# Mutating a minibinder against fission yeast Dcp1

Target, mRNA-decapping enzyme subunit 1 (Dcp1) from Schizosaccharomyces pombe: MEDENILRNAVNLQVLKFHYPEIESIIDIASHVAVYQFDVGSQKWLKTSIEGTFFLVKDQRARVGYVILNRNSPENLYLFINHPSNVHLVDRYLIHRTENQHVVGLWMFDPNDMSRIFNIVKESLLR

Starting minibinder, 87 residues: MDVDKLLDKILNFMKNGFLDKDGDKTFYKLPVEKGVYIHIEVNDDGSGTIKLWDGKYRHVSADFKNKEELKEKFPKLVEEFEELRKQ

Computed backbone of the complex, before any changes:
């Protein structure tokens, strides 16, 4: 039970490290997330091709970020969240404003994941 | 690509590995080499789909009813993938 969760977490981390060796730990998981990007020109949310399991992670430099292992193509998404003011809950989106002024909308198929992940991100960034 | 070694890695990972579960499906994404990935979706009953991808979105896939059928189909799937990559 607790040992099974430890083994499961270790195996998931091993898979993530195959993709990104600098990842140190998994903070939390959302089983299904679709990624949208806000298009400034059209003023609309455009669905990207990135959709899959979402991993909130911490790297060896203590940076907080997330990985989505994309189910639709070889390309994954790995982005850092640098400040708690860069994330917001709006409607059904967990919104992430990146350093390049892009606005990412994380649509979590389980709405309970949305509020849980938001709170954990805020806590993880408080140091 | 060494088919037997790769199949052993897949089966060992599915036995011991565990990405997260999404409803009745479990997903695995395993790198083979730079730009080549294996995607596996497995239902609770052991059936699923395996897909090989390269970085140019060329891919082959096969459905399986269980791990034994996956084992039977995998060598042919690799042959199809390698042929596809020759253009």
């Amino acid at each position: 039970m607790e040992d099974e969760n430890i083994l499961r977490n270790a195996v998931n981390l091993q898979v993530l490290k195959f993709h990104y060796p600098e990842i140190e730990s998994i903070i939390d998981i959302a089983s299904h997330v679709a990624v949208y990007q806000f298009d400034v020109g059209s003023q609309k949310w455009l669905k990207t091709s990135i959709e899959g399991t979402f991993f909130l992670v911490k790297d060896q430099r203590a940076r907080v970020g997330y990985v989505i292992l994309n189910r639709n193509s070889p390309e994954n998404l790995y982005l850092f969240i640098n400040h708690p003011s860069n994330v917001h809950l709006v409607d059904r989106y967990l919104i992430h404003r990146t350093e390049n002024q892009h606005v990412v909308g994380l649509w979590m198929f389980d709405p309970n994941d949305m509020s849980r992940i938001f709170n954990i991100v805020k806590e993880s960034l408080l140091r | 690509m060494d088919v037997d070694k790769l199949l052993d890695k897949i089966l060992n990972f599915m036995k011991n590995g565990f990405l997260d579960k999404d409803g009745d499906k479990t997903f695995y994404k395993l790198p083979v080499e730079k730009g080549v990935y294996i995607h596996i979706e497995v239902n609770d009953d052991g059936s699923g789909t395996i897909k090989l991808w390269d970085g140019k979105y060329r891919h082959v896939s096969a459905d399986f009813k269980n791990k034994e059928e996956l084992k039977e189909k995998f060598p042919k799937l690799v042959e199809e993938f390698e042929e596809l990559r020759k253009q």

The target site combined a helical stretch from Leu7 to His19, strand residues Thr53, Phe55, Leu69 and Asn70, and loops at Ser31–His32 and Arg71–Glu75. All structures and effects here were computed, not measured, with each outcome based on how a prediction model rated the interface. Each mutant was made from, and compared with, the best design up to that point, called the working design.

## Binder strands and the target loops

Asp22Tyr + Asp54Lys had a positive predicted effect and became the working design. The starting binder had no reliable placement, whereas this one docked with Tyr22 against target His32 and Phe109. Binder Lys54 made no consistent contact. The aromatic packing looked plausible, but either mutation could have been responsible.

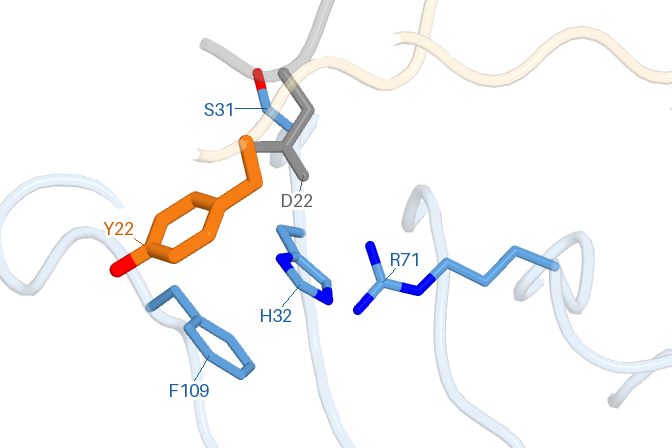
Asp22Tyr, with the old side chain in gray, the new one in orange, and target Ser31, His32, Arg71 and Phe109 in blue. Each close-up shows one of several predicted models, with close polar atoms joined by dashes; the text goes by what most predictions agree on, which may be fewer bonds.

With Lys29Gln + Glu41Arg, predicted affinity rose sharply, and both were kept. On the binder's second strand, Lys29 had hydrogen-bonded to target Asn76 and the backbone of Asn70 and Ser73. Gln29 bonded to the backbone of target Leu69 and Asn70, still resting on Leu69, while binder Leu19 gained contact with target Asn12. A neutral amide may suit this backbone near target Arg71 better than a positive charge. Binder Arg41 had no stable partner, though an indirect contribution remained possible.

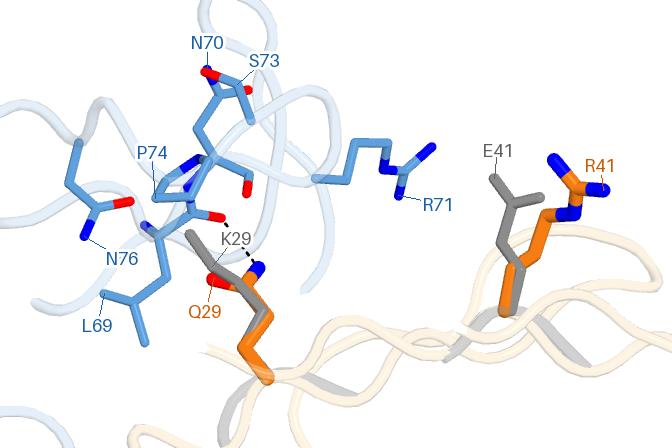
Lys29Gln + Glu41Arg, shown with target Leu69, Asn70, Arg71, Ser73 and Asn76.

## Helix packing and the central strands

Phe13Ile + Asn16Leu left predicted affinity about level and was not adopted. In the binder's first helix, Phe13 had covered target Val11 and Val15, but the smaller isoleucine reached only Val11. Position 16 stayed peripheral, grazing target Leu7 and Arg8 instead of Val11. New contacts elsewhere, including binder Tyr37 on target Phe18, may have offset the losses.

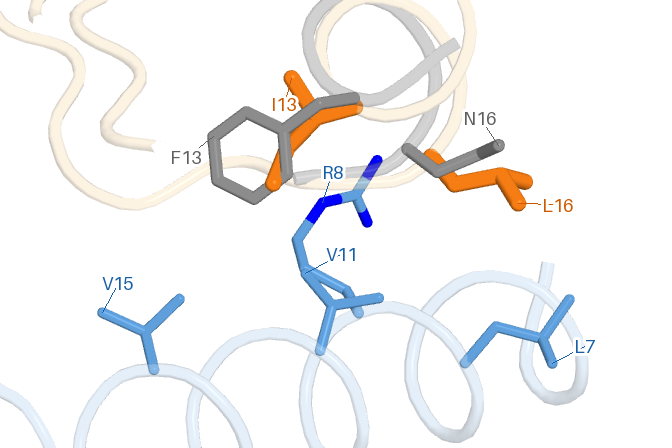
Phe13Ile + Asn16Leu opposite target Leu7, Arg8, Val11 and Val15.

The double reversion Tyr22Asp + Gln29Lys scored far below the working design. Asp22 gave up target Phe109 but formed a salt bridge with Arg71. Lys29 returned to target Ser73 and Asn76 and lost the backbone bond to Leu69. Packing against target Asn12, Val15 and Glu75 also disappeared, suggesting a disturbance across the interface.

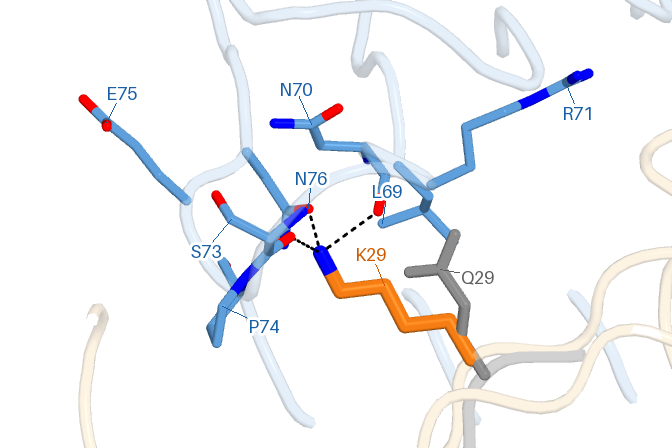
Gln29Lys beside target Leu69, Asn70, Arg71 and Ser73 through Asn76.

Predicted affinity fell steeply for Leu19Val + His39Glu. Binder Leu19 had touched target Asn12 and made a backbone hydrogen bond to Thr53, while binder His39 lay on target Ser73 and Pro74. The mutant could not be placed reliably. Valine's shorter reach or a new negative charge near target Glu75 might have been to blame.

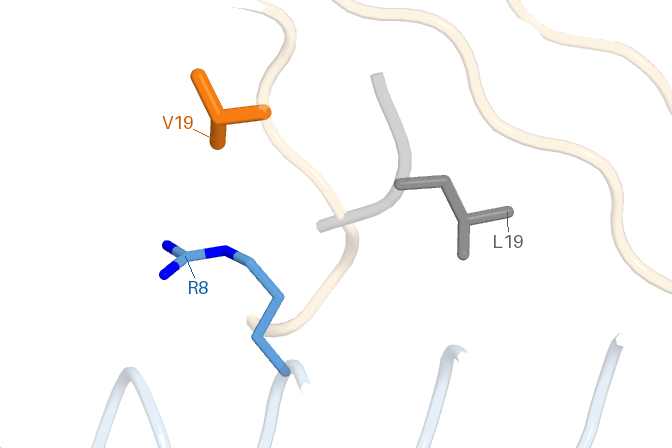
Leu19Val near target Arg8, with the old binder laid onto the new pose.

Tyr22Phe + His39Val had a negative predicted effect. Phe22 kept the contacts with target His32 and Phe109 and added Arg71. On the binder's third strand, Val39 held target Ser73 but lost Pro74, and binder Gln29 came away from target Leu69. Removing the histidine ring seemed the likelier cause, although it was not tested alone.

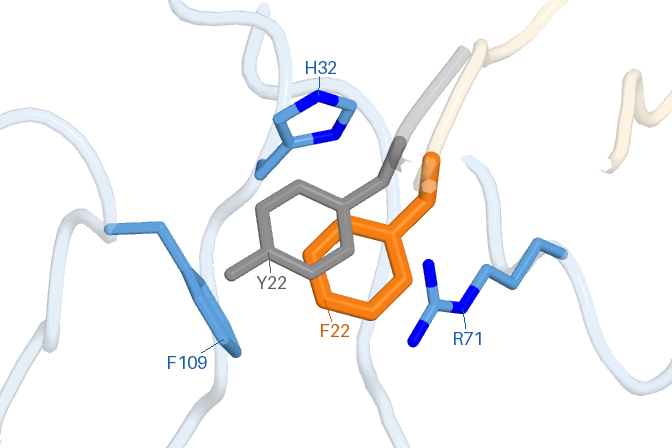
Tyr22Phe with target His32, Arg71 and Phe109.

Asp20Glu + Trp53Tyr gave lower predicted affinity. On the binder's first strand, the longer Glu20 preserved the salt bridge to target Arg71, reached Ser31 and added hydrogen bonds to Thr53. On the fourth, Trp53 had spanned target Ser73 and Pro74, whereas tyrosine covered only Pro74. The broad indole may have been worth more than the extra polar contacts.

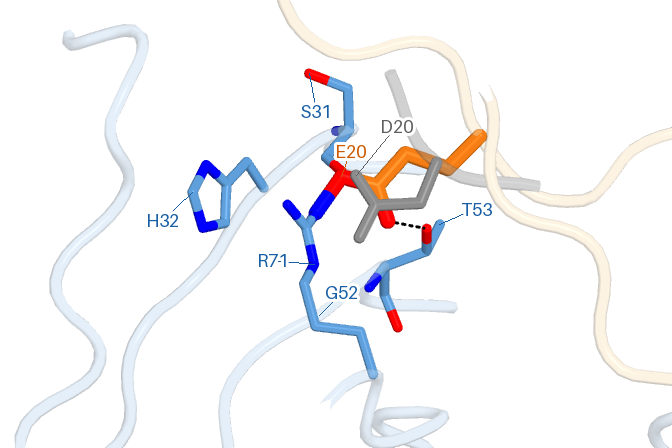
Asp20Glu among target Ser31, His32, Gly52, Thr53 and Arg71.

Ile10Val + Tyr22Asp scored above the working design and replaced it. Neither residue at binder helix position 10 made lasting target contact. Asp22 traded packing on target Phe109 for a hydrogen bond to His32 and a salt bridge to Arg71, both natural partners for a carboxylate. Binder Gln29 lost its backbone bond to target Leu69. The credit could not be divided, but the result pointed to Lys29 as the problem in the earlier double reversion.

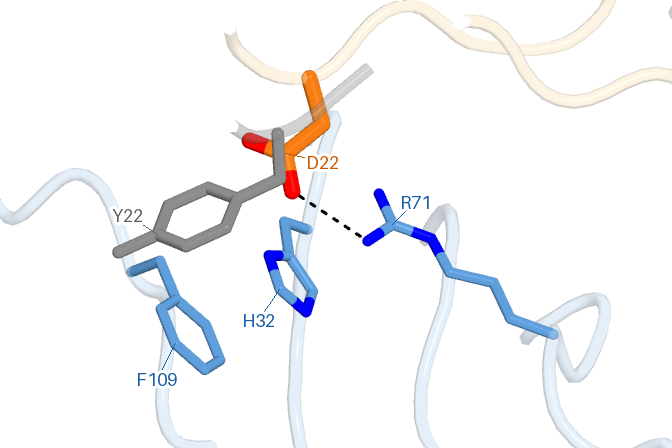
Tyr22Asp with target His32, Arg71 and Phe109.

## Around target Arg8, Leu69 and Arg71

For Phe18Ala + Gly55Ser, the predicted effect was strongly negative. Binder Phe18, in a loop, had lain against target Arg8, and alanine offered only a backbone hydrogen bond to target Asn12. Binder Ser55 skimmed target Pro74, as glycine had. Either losing the ring against arginine or restricting a glycine loop could explain the drop.

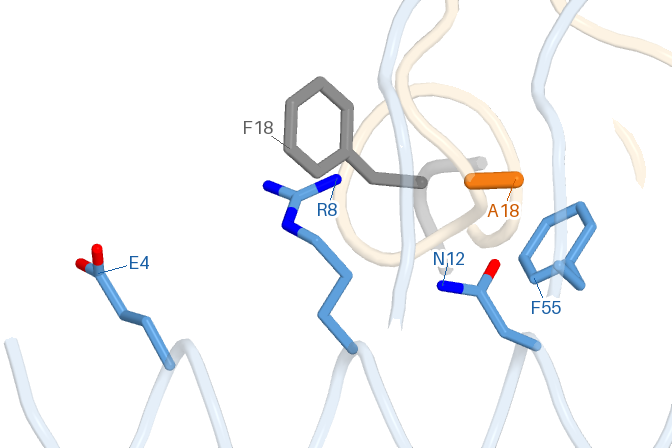
Binder Phe18Ala with target Glu4, Arg8, Asn12 and Phe55.

Asp20Tyr + Phe27His was roughly neutral, so the working design stood. Tyr20 surrendered the salt bridge to target Arg71 and the hydrogen bond to Thr53, but spread over Ile29, Ser31 and Thr53. Binder His27 leaned on target Arg71 just as phenylalanine had. Added packing apparently could substitute for polar contacts at position 20.

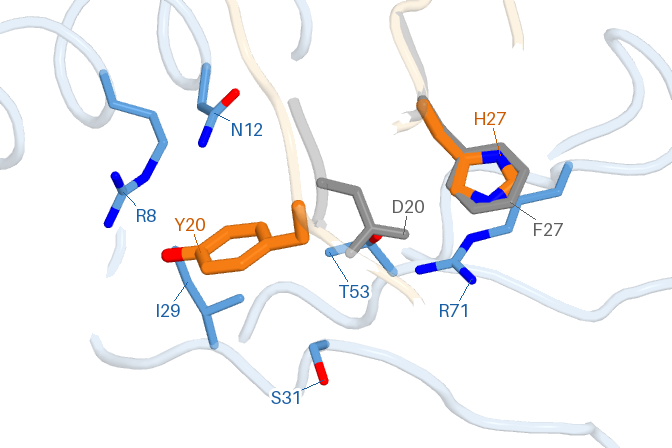
Asp20Tyr + Phe27His, with target residues including Ile29, Ser31, Thr53 and Arg71.

Predicted affinity was much lower with Phe18Glu + Tyr37Thr. Glu18 replaced ring packing on target Arg8 with a salt bridge, which often contributes little when exposed to water. Binder Tyr37 had bridged target His19 and Pro74, but threonine reached only the proline. Either missing aromatic could have mattered.

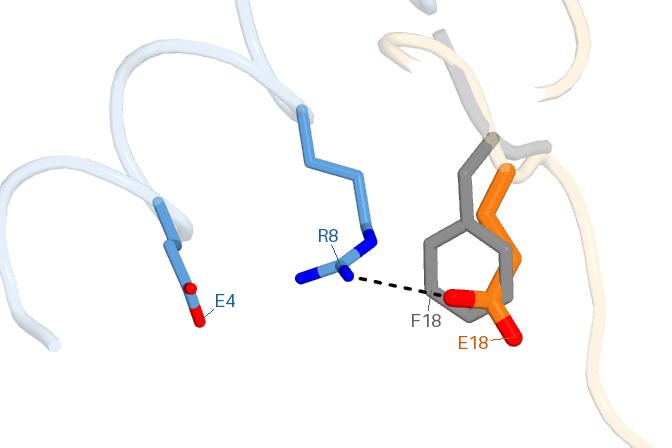
Binder Phe18Glu near target Glu4 and Arg8.

Gln29Gly + Glu33Tyr scored far below the working design. Without a side chain, position 29 lost its packing on target Leu69, and contacts with target Val15 and Glu75 were lost elsewhere. Position 33 only brushed target Phe18 before and after, making the glycine the stronger suspect, especially as glycine tends to destabilize strands.

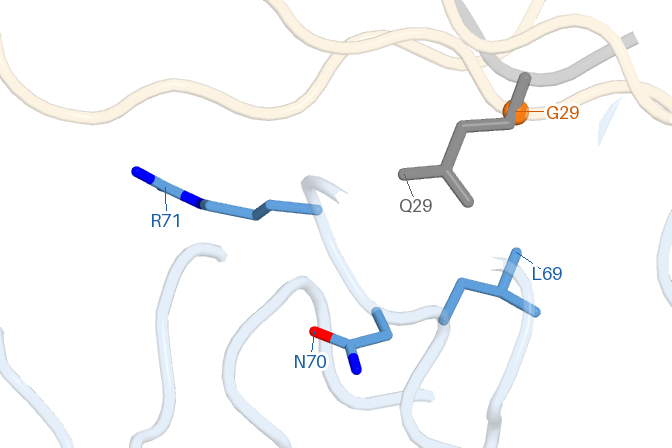
Gln29Gly beside target Leu69, Asn70 and Arg71.

Leu19Tyr + Asp22Ser made little predicted difference and was not carried forward. Leu19 had nestled among target Asn12, Phe55 and Leu69, whereas tyrosine packed against and hydrogen-bonded to target Arg8. Ser22 lost the salt bridge but hydrogen-bonded to target His32 and Arg71, suggesting that a small polar residue could serve without a charge.

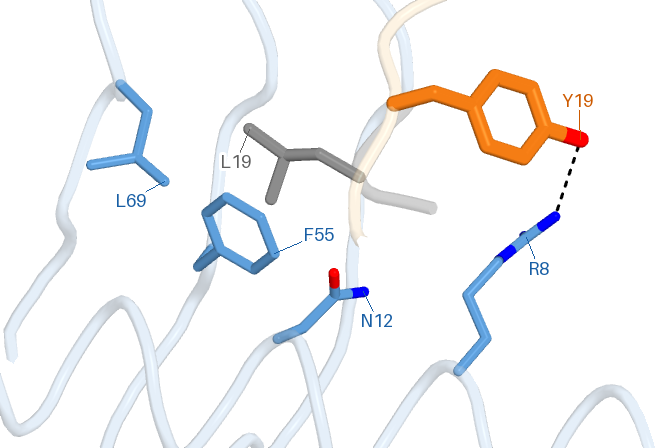
Leu19Tyr with target Arg8, Asn12, Phe55 and Leu69.

## The target's Pro74 loop and Val15 helix

Gly17Phe + Trp53Ser had a large negative predicted effect. No dependable docking remained to inspect. Binder Gly17 had scarcely met target Val11, while Trp53 had covered target Ser73 and Pro74. Serine could hardly replace that surface, although a bulky residue in the loop at 17 might also have interfered.

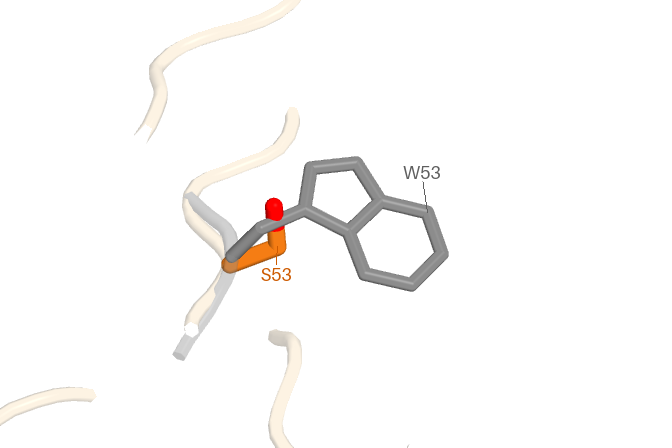
Trp53Ser, with the old binder laid onto the new pose and no target residue close enough to draw.

With Gly17Leu + Lys56Ser, predicted affinity held about steady, and the working design was retained. Leu17 made a backbone hydrogen bond to target Arg8. Ser56 gave up lysine's packing on target Glu75, and binder Asp22 lost its salt bridge, perhaps balanced by new contacts with target Val11 and Ser31. Tolerance of leucine at 17 hinted that losing Trp53 had hurt the previous mutant.

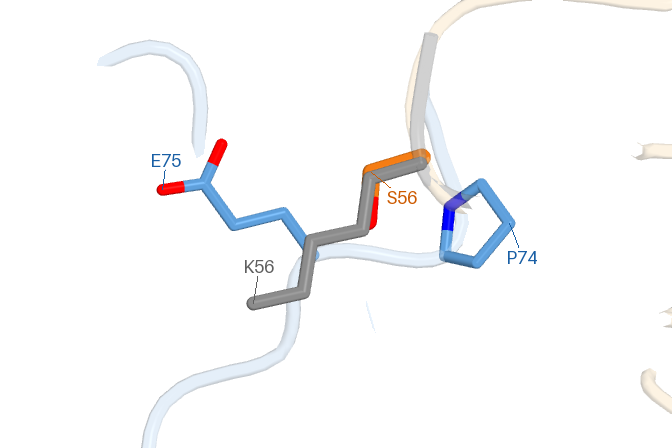
Lys56Ser near target Pro74 and Glu75.

Phe13Ile + Trp53Thr sent predicted affinity down sharply. The binder had no well-defined placement once the rings covering target Val11 and Val15, and Ser73 and Pro74, were gone. Because Phe13Ile had been tolerated alongside Asn16Leu, the tryptophan was again the more probable cause.

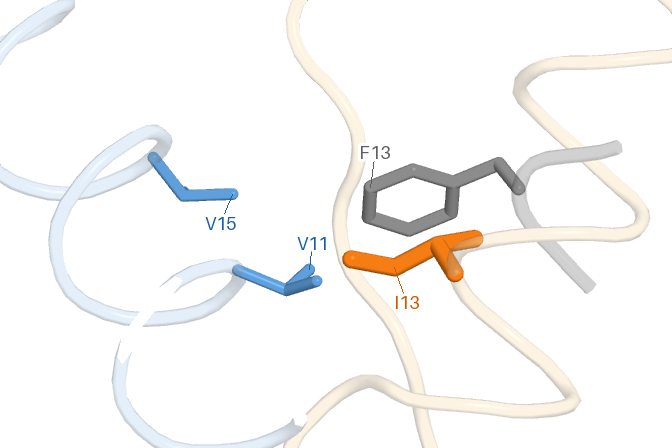
Phe13Ile with target Val11 and Val15.

Pro31His + Glu33Thr scored far below the working design. Binder Pro31 had fitted against target Val15 and Phe18, with Glu33 at the fringe, and the mutant gave no trustworthy pose. A larger, more polar histidine may fit that hydrophobic patch poorly, but there were no new contacts to confirm this.

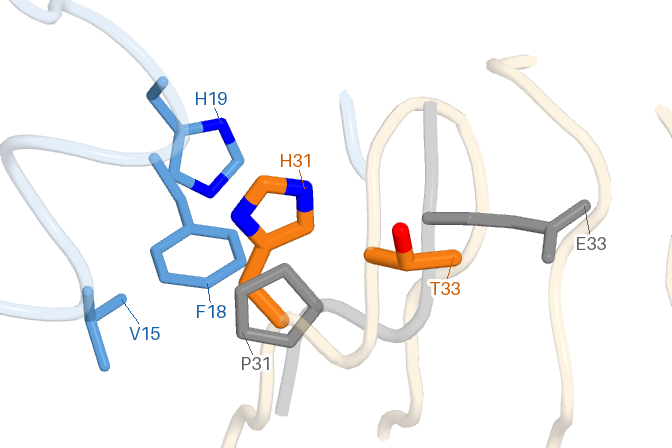
Pro31His + Glu33Thr with target Val15, Phe18 and His19.

Asp20Glu + Gln29Lys produced a large fall in predicted affinity. Glu20 paired with target Arg8 instead of Arg71 and lost the hydrogen bond to Thr53. Lys29 kept contact with target Leu69 and added bonds to Asn76 and the Asn70 backbone. Both mutations had appeared in earlier losing pairs, so either could have contributed despite those new bonds.

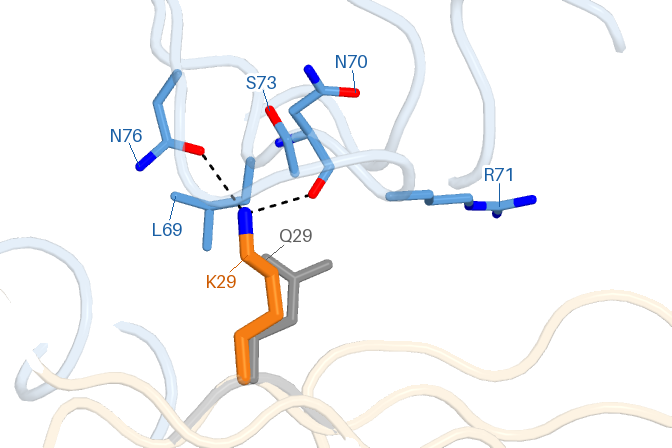
Gln29Lys with target Leu69, Asn70, Arg71, Ser73 and Asn76.

## The whole interface

The best design came from the Ile10Val + Tyr22Asp mutant and scored far above the start. It carried Ile10Val + Lys29Gln + Glu41Arg + Asp54Lys, with position 22 back at its original aspartate. Of those four changed residues, only Gln29 consistently touched the target, so contacts did not explain any contribution from the others.

Final sequence: MDVDKLLDKVLNFMKNGFLDKDGDKTFYQLPVEKGVYIHIRVNDDGSGTIKLWKGKYRHVSADFKNKEELKEKFPKLVEEFEELRKQ

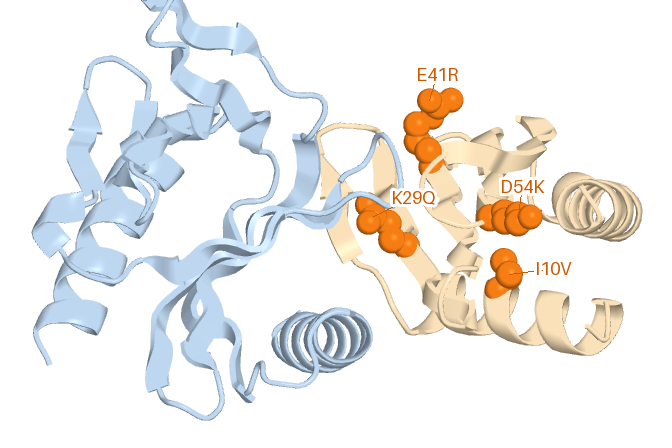
The final complex, with the target in pale blue, the binder in pale orange and side chains that differ from the start as orange spheres.

The predictions favored a binder that covered the target's Pro74 loop with rings: Trp53, His39 and Tyr37. Along the target helix, they favored compact binder Pro31 against Val15 and Phe18, a hydrophobic residue at binder position 13, and an aromatic at binder position 18 against Arg8. Between those regions, binder Gln29 suited target Leu69, and position 19 accepted leucine or tyrosine. Near target His32 and Arg71, aspartate or serine served at binder position 22, and aspartate or tyrosine at 20.

Since all mutations came in pairs, these preferences were inferences. On that basis, the predictions argued against lysine or glycine at binder position 29, glutamate at 20, histidine at 31, and smaller side chains at 18, 19, 37, 39 and especially 53.